Single edits to a nanobody directed at a DUF86 domain-containing protein

The nanobody covered a largely helical surface of its target, a DUF86 domain-containing protein, where charged side chains lay among aromatic and aliphatic ones. All structures and effects on binding reported here came from computation, and none from experiment.

Target sequence: MRRSDLDFLLDIKTECEVIIRHTGNKSFQEFFENELLSRAIERSLEIIGKASKSVSELMKKEHSKIEWKKIAGLRDVIIHQYFGVDYDLIWDVIHNKVPDLYDQIIKILKAKT

Starting nanobody sequence: EVQLVESGGGLVQPGGSLRLSCVGSGRNFNSYVVGWYRQAPGQEPEFLARINLIKETSYADSVKGRFTISRDLAKSTVYLQMDYLKPEDTAVYYCNAQRYSGSPGAWGQGTQVTVSS

Modelled complex:
């Protein structure tokens, strides 16, 4: 079944909210020690990446401030790097890339309503 | 390179209300966690309230029930509604923007709030 760009943007929004809600007030040690949270974040990053890949080229061109290719590959980079091995990357993704993406997605969604 | 400007301070009688505004500029301001702090002369800043980009909030016990933090992402503005003001609320009020709680952040210049009869 064909999905519109709106459906993909809503998927990205929802999963960014999950990440922001559950990581924003945690230290890295608290995050690292929570295996269920870590697995949930992996799933959320997978959904974000797949949805970002599926957004139309026109949408990606109109919103080129979003790093669509990097976001689409983000799960693979993080999942292949064990937690605790490249924690600077994981920390940057959780606390910089995801929040910045969320804000851009909200701006797109507001403009369409 | 986020910049913050506070406004809305002033003189108010005990029991009165004020609404402070923190207007942010710079790319990605809406992604930041924004907090309000206050400082009386010679004291450490006191945390008051914090709001993230998905509008989850937290409050210091000293102001819970009297102060309400909110944000308007479209206006890049965070508000602190202060009700039932007391003389001990007299301070300079600052907003602060952080990538996440506890990270280095940007500060505004402050706005004076004076509660006096």
């Amino acid at each position: 079944m064909r999905r519109s760009d709106l459906d993909f943007l809503l998927d990205i929004k929802t999963e960014c909210e999950v990440i922001i809600r559950h990581t924003g007030n945690k230290s890295f040690q608290e995050f690292f020690e929570n295996e269920l949270l870590s697995r949930a974040i992996e799933r959320s990053l997978e959904i974000i990446g797949k949805a970002s890949k599926s957004v139309s080229e026109l949408m990606k061109k109109e919103h080129s401030k979003i790093e669509w290719k990097k976001i689409a590959g983000l799960r693979d980079v993080i999942i292949h790097q064990y937690f605790g091995v490249d924690y600077d990357l994981i920390w940057d993704v959780i606390h910089n890339k995801v929040p910045d993406l969320y804000d851009q997605i909200i701006k797109i969604l507001k403009a369409k309503t | 390179e986020v910049q913050l400007v506070e406004s809305g301070g002033g003189l108010v009688q005990p029991g009165g209300s004020l609404r402070l505004s923190c207007v942010g500029s710079g790319r990605n301001f809406n992604s930041y966690v924004v907090g309000w702090y206050r400082q009386a002369p010679g004291q450490e800043p006191e945390f008051l309230a914090r709001i993230n980009l998905i509008k989850e909030t937290s409050y210091a016990d000293s102001v819970k029930g009297r102060f309400t933090i909110s944000r308007d992402l479209a206006k890049s503005t965070v508000y602190l509604q202060m009700d039932y003001l007391k003389p001990e609320d007299t301070a300079v009020y600052y907003c602060n923007a952080q990538r996440y709680s506890g990270s280095p952040g940007a500060w505004g210049q402050g706005t004076q709030v004076t509660v006096s009869s």

Residues were numbered sequentially along each chain, not by an antibody convention. Each mutant carried one edit to the binder and was compared with the baseline, the best design up to that point.

The first edit, N30E, replaced Asn30 in CDR1, which hydrogen-bonded to and rested against target Asp103. On balance, it was a predicted loss for binding. The mutant had no reliable placement on the target, plausibly because glutamate cannot donate the hydrogen bond and brings a negative charge toward an aspartate.

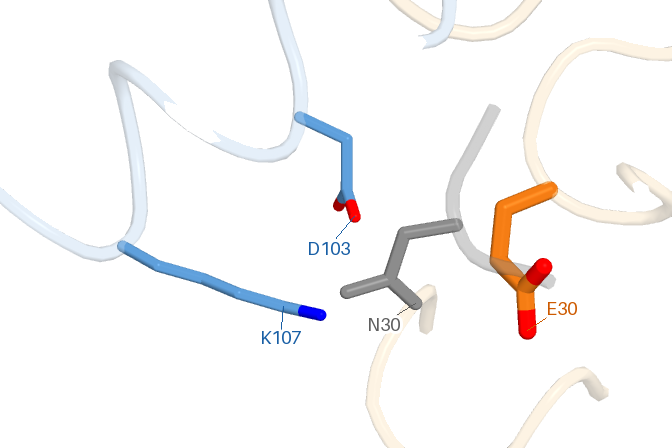
N30E near target Asp103 and Lys107, with the old side chain gray, the new one orange and target residues blue. The close-ups each come from a single predicted structure, whose polar contacts are dashed; the text counts only contacts that most of the models share.

Y100W altered Tyr100 in CDR3, which lay against target Trp91 and His95 and hydrogen-bonded to Trp91. In the model, the edit made the binder less sticky toward the target. The new contacts were uncertain, but the larger indole may have fitted poorly where a single ring had sat.

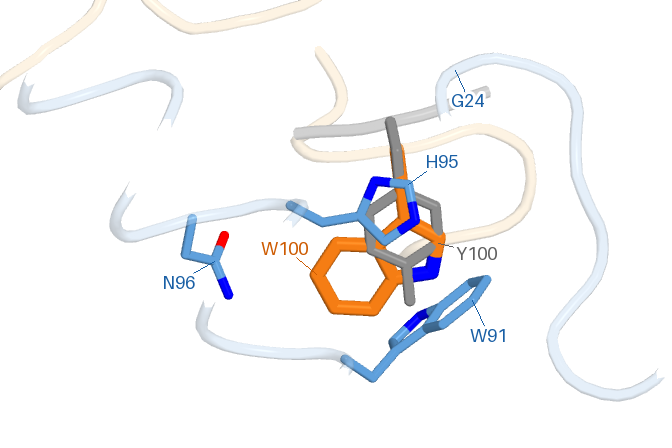
Y100W beside target Trp91, His95 and Asn96.

Y100N put asparagine at the same site against target Trp91 and His95. Binding was expected to decrease relative to the baseline. No dependable complex emerged. Asparagine can form hydrogen bonds, but probably lacked the reach and flat surface of the ring.

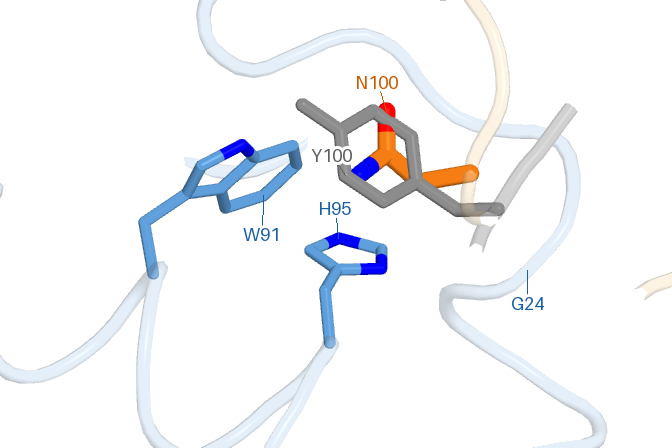
Y100N with target Gly24, Trp91 and His95.

E56G removed the side chain of Glu56 in CDR2, which lay along target Arg21 and formed a salt bridge with it. The edit was predicted to disfavor complex formation, and the binder's position became uncertain. Glycine gives up both charge and contact surface while loosening the backbone, so this mutant could not show which mattered.

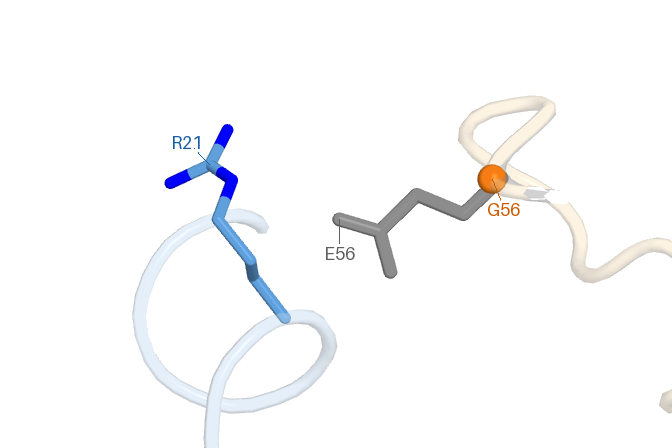
E56G next to target Arg21.

Y100F deleted only the hydroxyl of binder Tyr100, the partner of target Trp91 and His95. Modelled engagement with the target faded, leaving no trustworthy arrangement to inspect. An aromatic ring alone was apparently insufficient, which suggested a role for the polar tip.

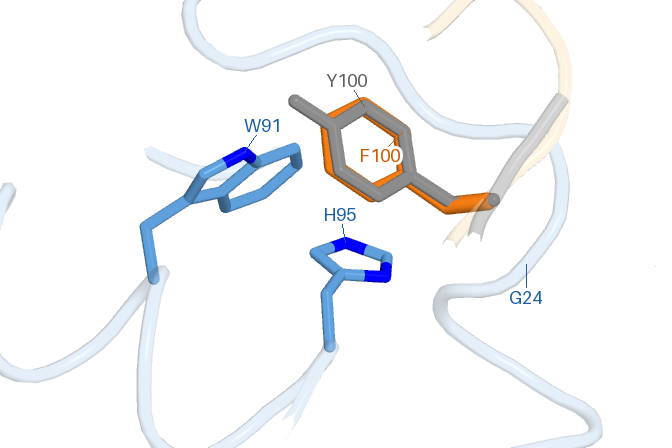
Y100F near target Gly24, Trp91 and His95.

S101A changed Ser101 in CDR3, which only grazed target loop residues Gly24 and Asn25. Overall, it was a non-event for predicted binding, and the baseline was retained. Alanine brushed the same residues, while binder Arg99 gained a hydrogen bond to the backbone of target Asn96. The serine hydroxyl seemed dispensable at this edge of the interface.

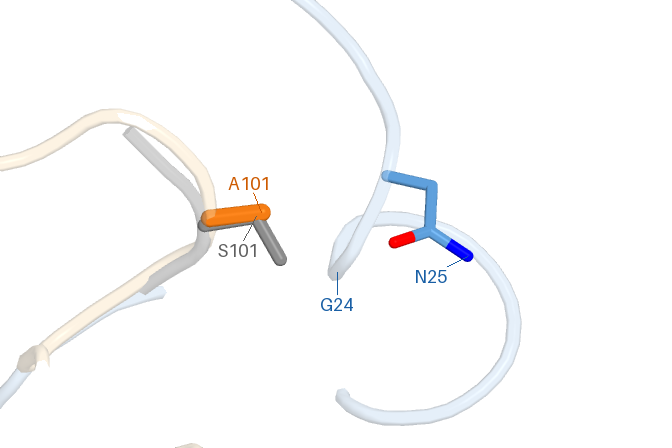
S101A beside target Gly24 and Asn25.

I54V shortened Ile54 in CDR2, which nestled among target Glu17, Ile20, Arg21 and Tyr102. The computed effect was a less sticky binder. Its docking was unresolved, but valine is one carbon smaller and may have underfilled the space between these side chains.

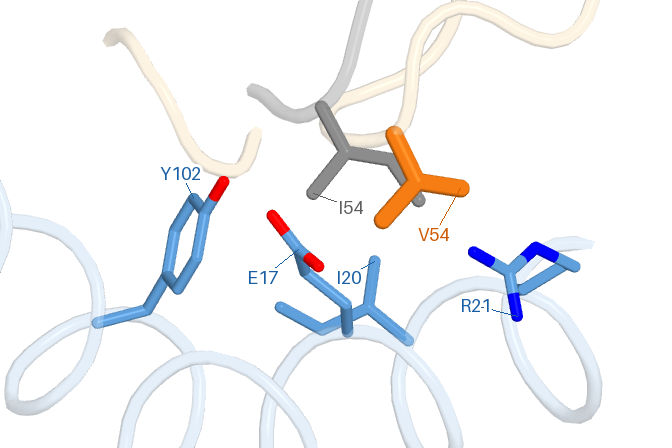
I54V among target Glu17, Ile20, Arg21 and Tyr102.

N30Y substituted tyrosine for the binder asparagine that hydrogen-bonded to target Asp103. With this mutant, binding was expected to fall below the baseline. No credible binding geometry was obtained. Tyrosine can donate a hydrogen bond, but its hydroxyl probably sat too far out to stand in for the short amide.

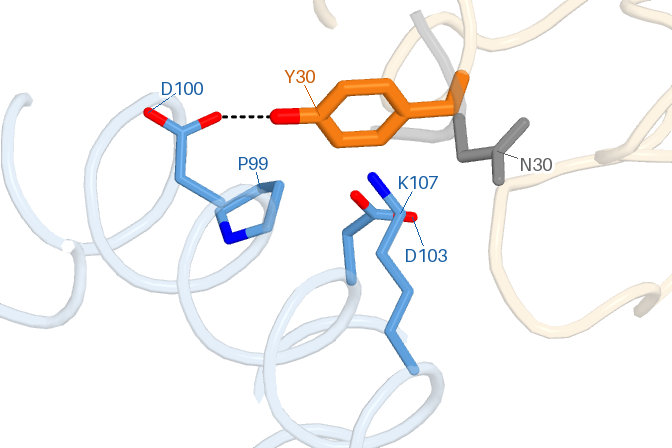
N30Y with target Pro99, Asp100, Asp103 and Lys107.

Y100Q exchanged the binder ring lying on target Trp91 and His95 for glutamine. The prediction was that this disfavored complex formation, and the contacts could not be assigned. With all four replacements faring worse, the site appeared to need tyrosine's particular combination of size, ring and hydroxyl.

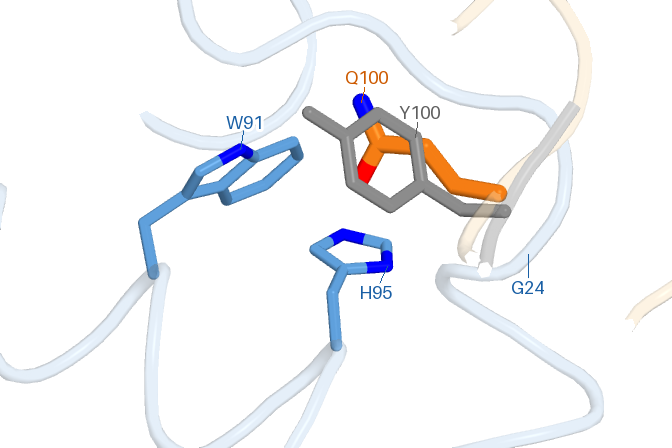
Y100Q facing target Gly24, Trp91 and His95.

N30P introduced proline at the CDR1 contact with target Asp103. The mutant's predicted engagement weakened, and it lacked a convincing position on the target. Proline has no hydrogen-bond donor and restricts the backbone, either of which could have disturbed the loop.

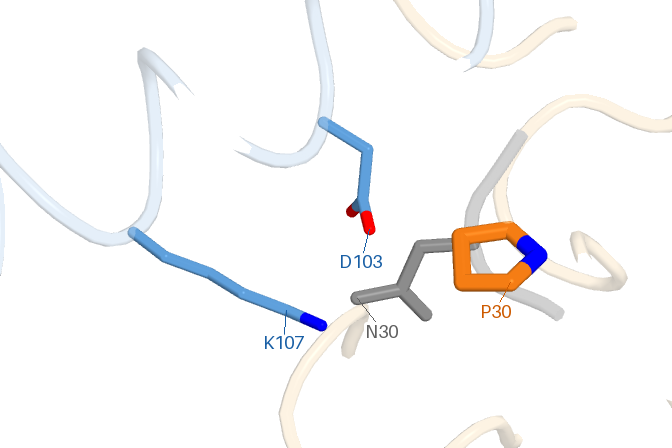
N30P close to target Asp103 and Lys107.

E56Q neutralized the binder glutamate that formed the salt bridge with target Arg21. On balance, it was a predicted gain for binding, and the mutant became the baseline. Gln56 still lay against Arg21 and now hydrogen-bonded to its backbone. Unlike glutamate, an amide can donate to a backbone carbonyl, which may have outweighed an exposed salt bridge. The earlier loss with glycine therefore probably reflected something other than the missing charge.

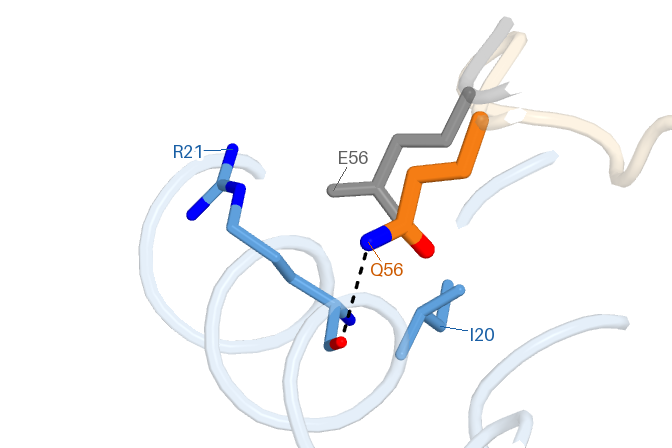
E56Q alongside target Ile20 and Arg21.

R99D reversed the charge of Arg99 in CDR3, which touched and hydrogen-bonded to target Asn96 and formed a salt bridge with target Asp100. In the model, the binder became far less sticky and could not be placed with confidence. Aspartate presumably fell short of Asn96 and replaced attraction to Asp100 with repulsion.

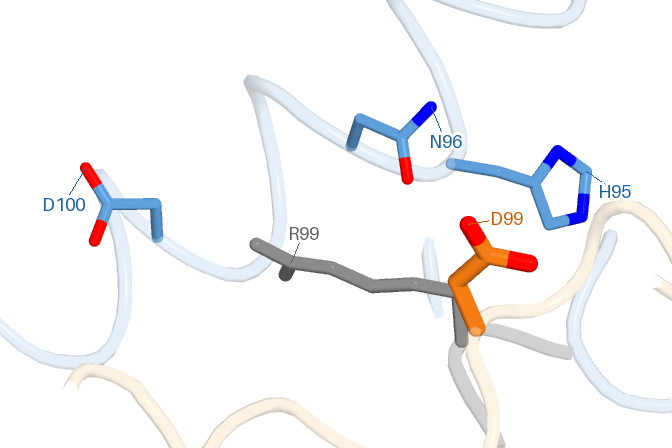
R99D near target His95, Asn96 and Asp100.

L53Y enlarged Leu53 in CDR2, which sat against target Ile20, Pro99 and Tyr102. Binding was expected to drop steeply relative to the baseline. The mutant gave no reliable structure of the complex, and its long, rigid side chain may have crowded this mostly nonpolar patch.

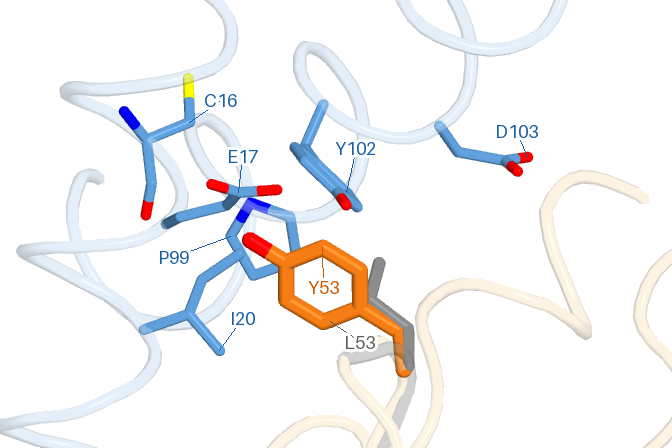
L53Y laid onto the earlier design's pose, with target Ile20, Pro99, Tyr102 and Asp103.

I54K placed lysine at binder Ile54, which in this baseline contacted target Ile20, Arg21 and Tyr102. The edit was predicted to disfavor complex formation strongly. Although the contacts were undetermined, a positive charge would be costly to bury beside Ile20 and Arg21, and nearby target Glu17 apparently did not compensate.

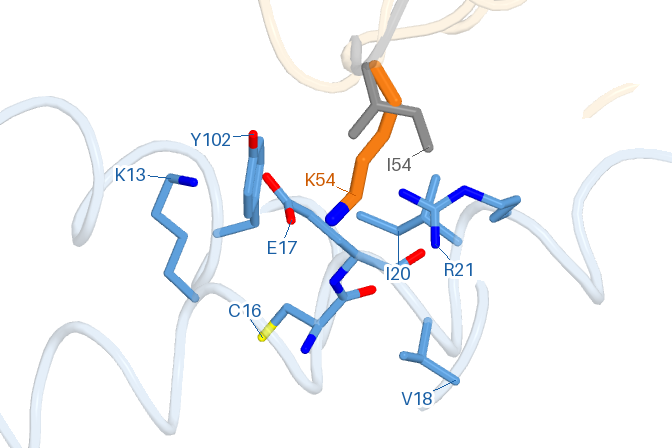
I54K laid onto the earlier design's pose, with target Glu17, Ile20, Arg21 and Tyr102.

Q56Y replaced the binder glutamine that lay along target Arg21 and bonded to its backbone. Computed engagement fell sharply, and no well-defined binding mode remained. Aromatic rings can stack on arginine, but this one probably could not reproduce the amide's backbone hydrogen bond.

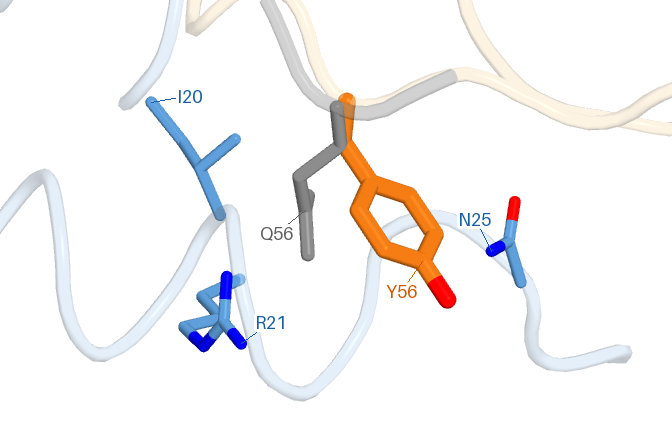
Q56Y with target Ile20, Arg21 and Asn25.

S101P put proline at binder Ser101, now only in slight contact with target Gly24. Taken as a whole, it was a gain for predicted binding, and it joined E56Q in the baseline. Pro101 merely skimmed Gly24 and Asn25, but neighboring binder Tyr100 recovered its hydrogen bond to target Trp91, which the preceding baseline had lacked. Since alanine had made no difference, proline may have helped by stiffening CDR3 in a suitable shape.

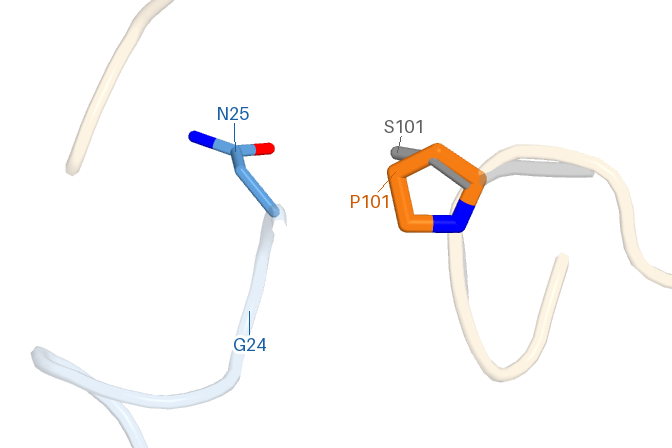
S101P beside target Gly24 and Asn25.

R99P introduced proline in place of the binder arginine linked to target Asn96 and Asp100. The modelled binder was much less sticky, and its orientation was in doubt. Like aspartate, proline lacked arginine's reach, donors and positive charge, and it may also have distorted the loop.

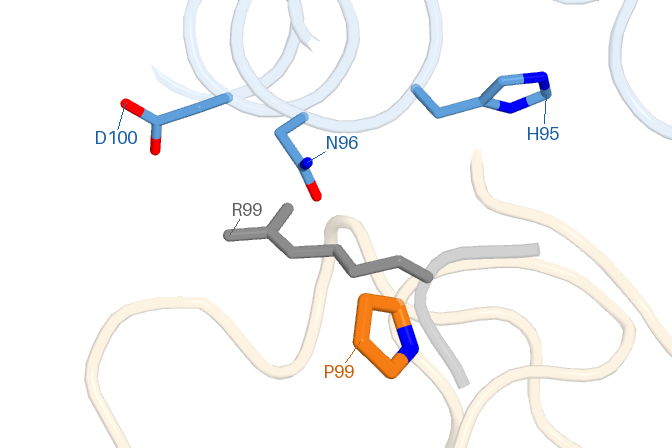
R99P near target His95, Asn96 and Asp100.

L53I moved the branch point of the binder leucine resting on target Ile20, Pro99 and Tyr102. Binding was expected to increase relative to the baseline, and the edit was kept. Ile53 retained the contact with Tyr102 and reached target Asp103, but left Ile20 and Pro99. This exchange did not clearly explain the gain, although branching nearer the backbone may have seated the loop better.

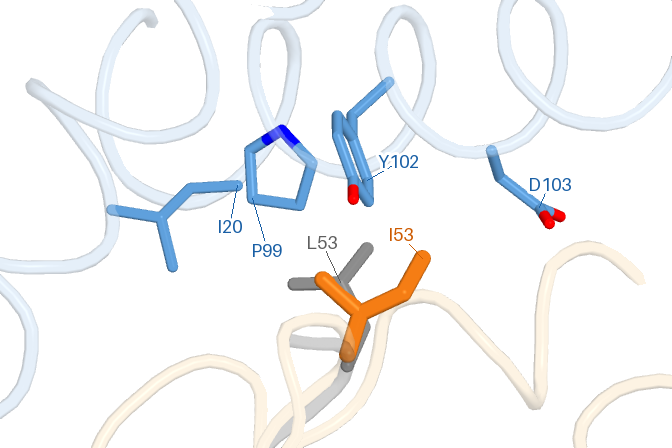
L53I among target Ile20, Pro99, Tyr102 and Asp103.

The best design overall combined E56Q, S101P and L53I. Its predicted binding was far better than that of the starting nanobody, and its interface was modelled with confidence.

Final nanobody sequence: EVQLVESGGGLVQPGGSLRLSCVGSGRNFNSYVVGWYRQAPGQEPEFLARINIIKQTSYADSVKGRFTISRDLAKSTVYLQMDYLKPEDTAVYYCNAQRYPGSPGAWGQGTQVTVSS

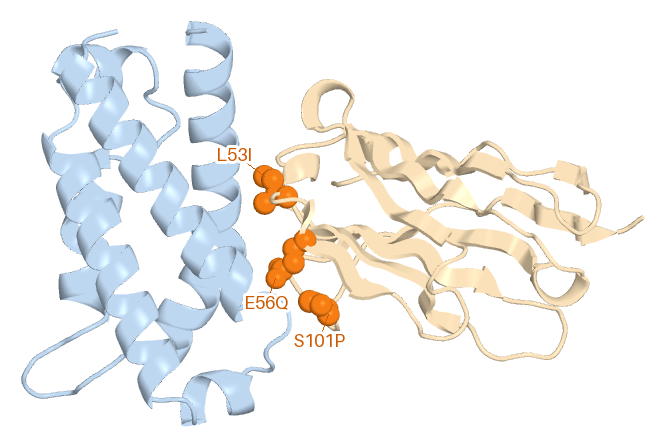
The final complex, with the target pale blue, the binder pale orange and the side chains that differ from the start as orange spheres.

For this target, the predictions favored compact, branched hydrophobic residues in CDR2: isoleucine at binder position 53 against target Tyr102 and Asp103, and isoleucine at 54 among target Glu17, Ile20, Arg21 and Tyr102. Position 56 did best with glutamine, a neutral amide able to lie along target Arg21 and bond to its backbone.

In CDR3, they favored arginine at 99 to engage target Asn96 and Asp100, tyrosine at 100 against target Trp91 and His95, and proline at the peripheral position 101. The tyrosine's hydrogen bond to Trp91 was absent from the final model, so its packing was the more consistent feature. In CDR1, binder Asn28 and Ser31 both contacted target Asp100, and Ser31 also bonded to the backbone of target Pro99, though neither was varied. Binder Asn30 outperformed every replacement tried, even though it was not among the final contacts.

The predictions argued against acidic residues facing the target's aspartates, tyrosine at binder positions 30, 53 or 56, a smaller or positively charged residue at 54, glycine at 56, and any of the tested substitutes for Tyr100. Proline was favored only at the rim, and was disfavored at 30 and 99, where it displaced side chains that had been hydrogen-bonding to the target.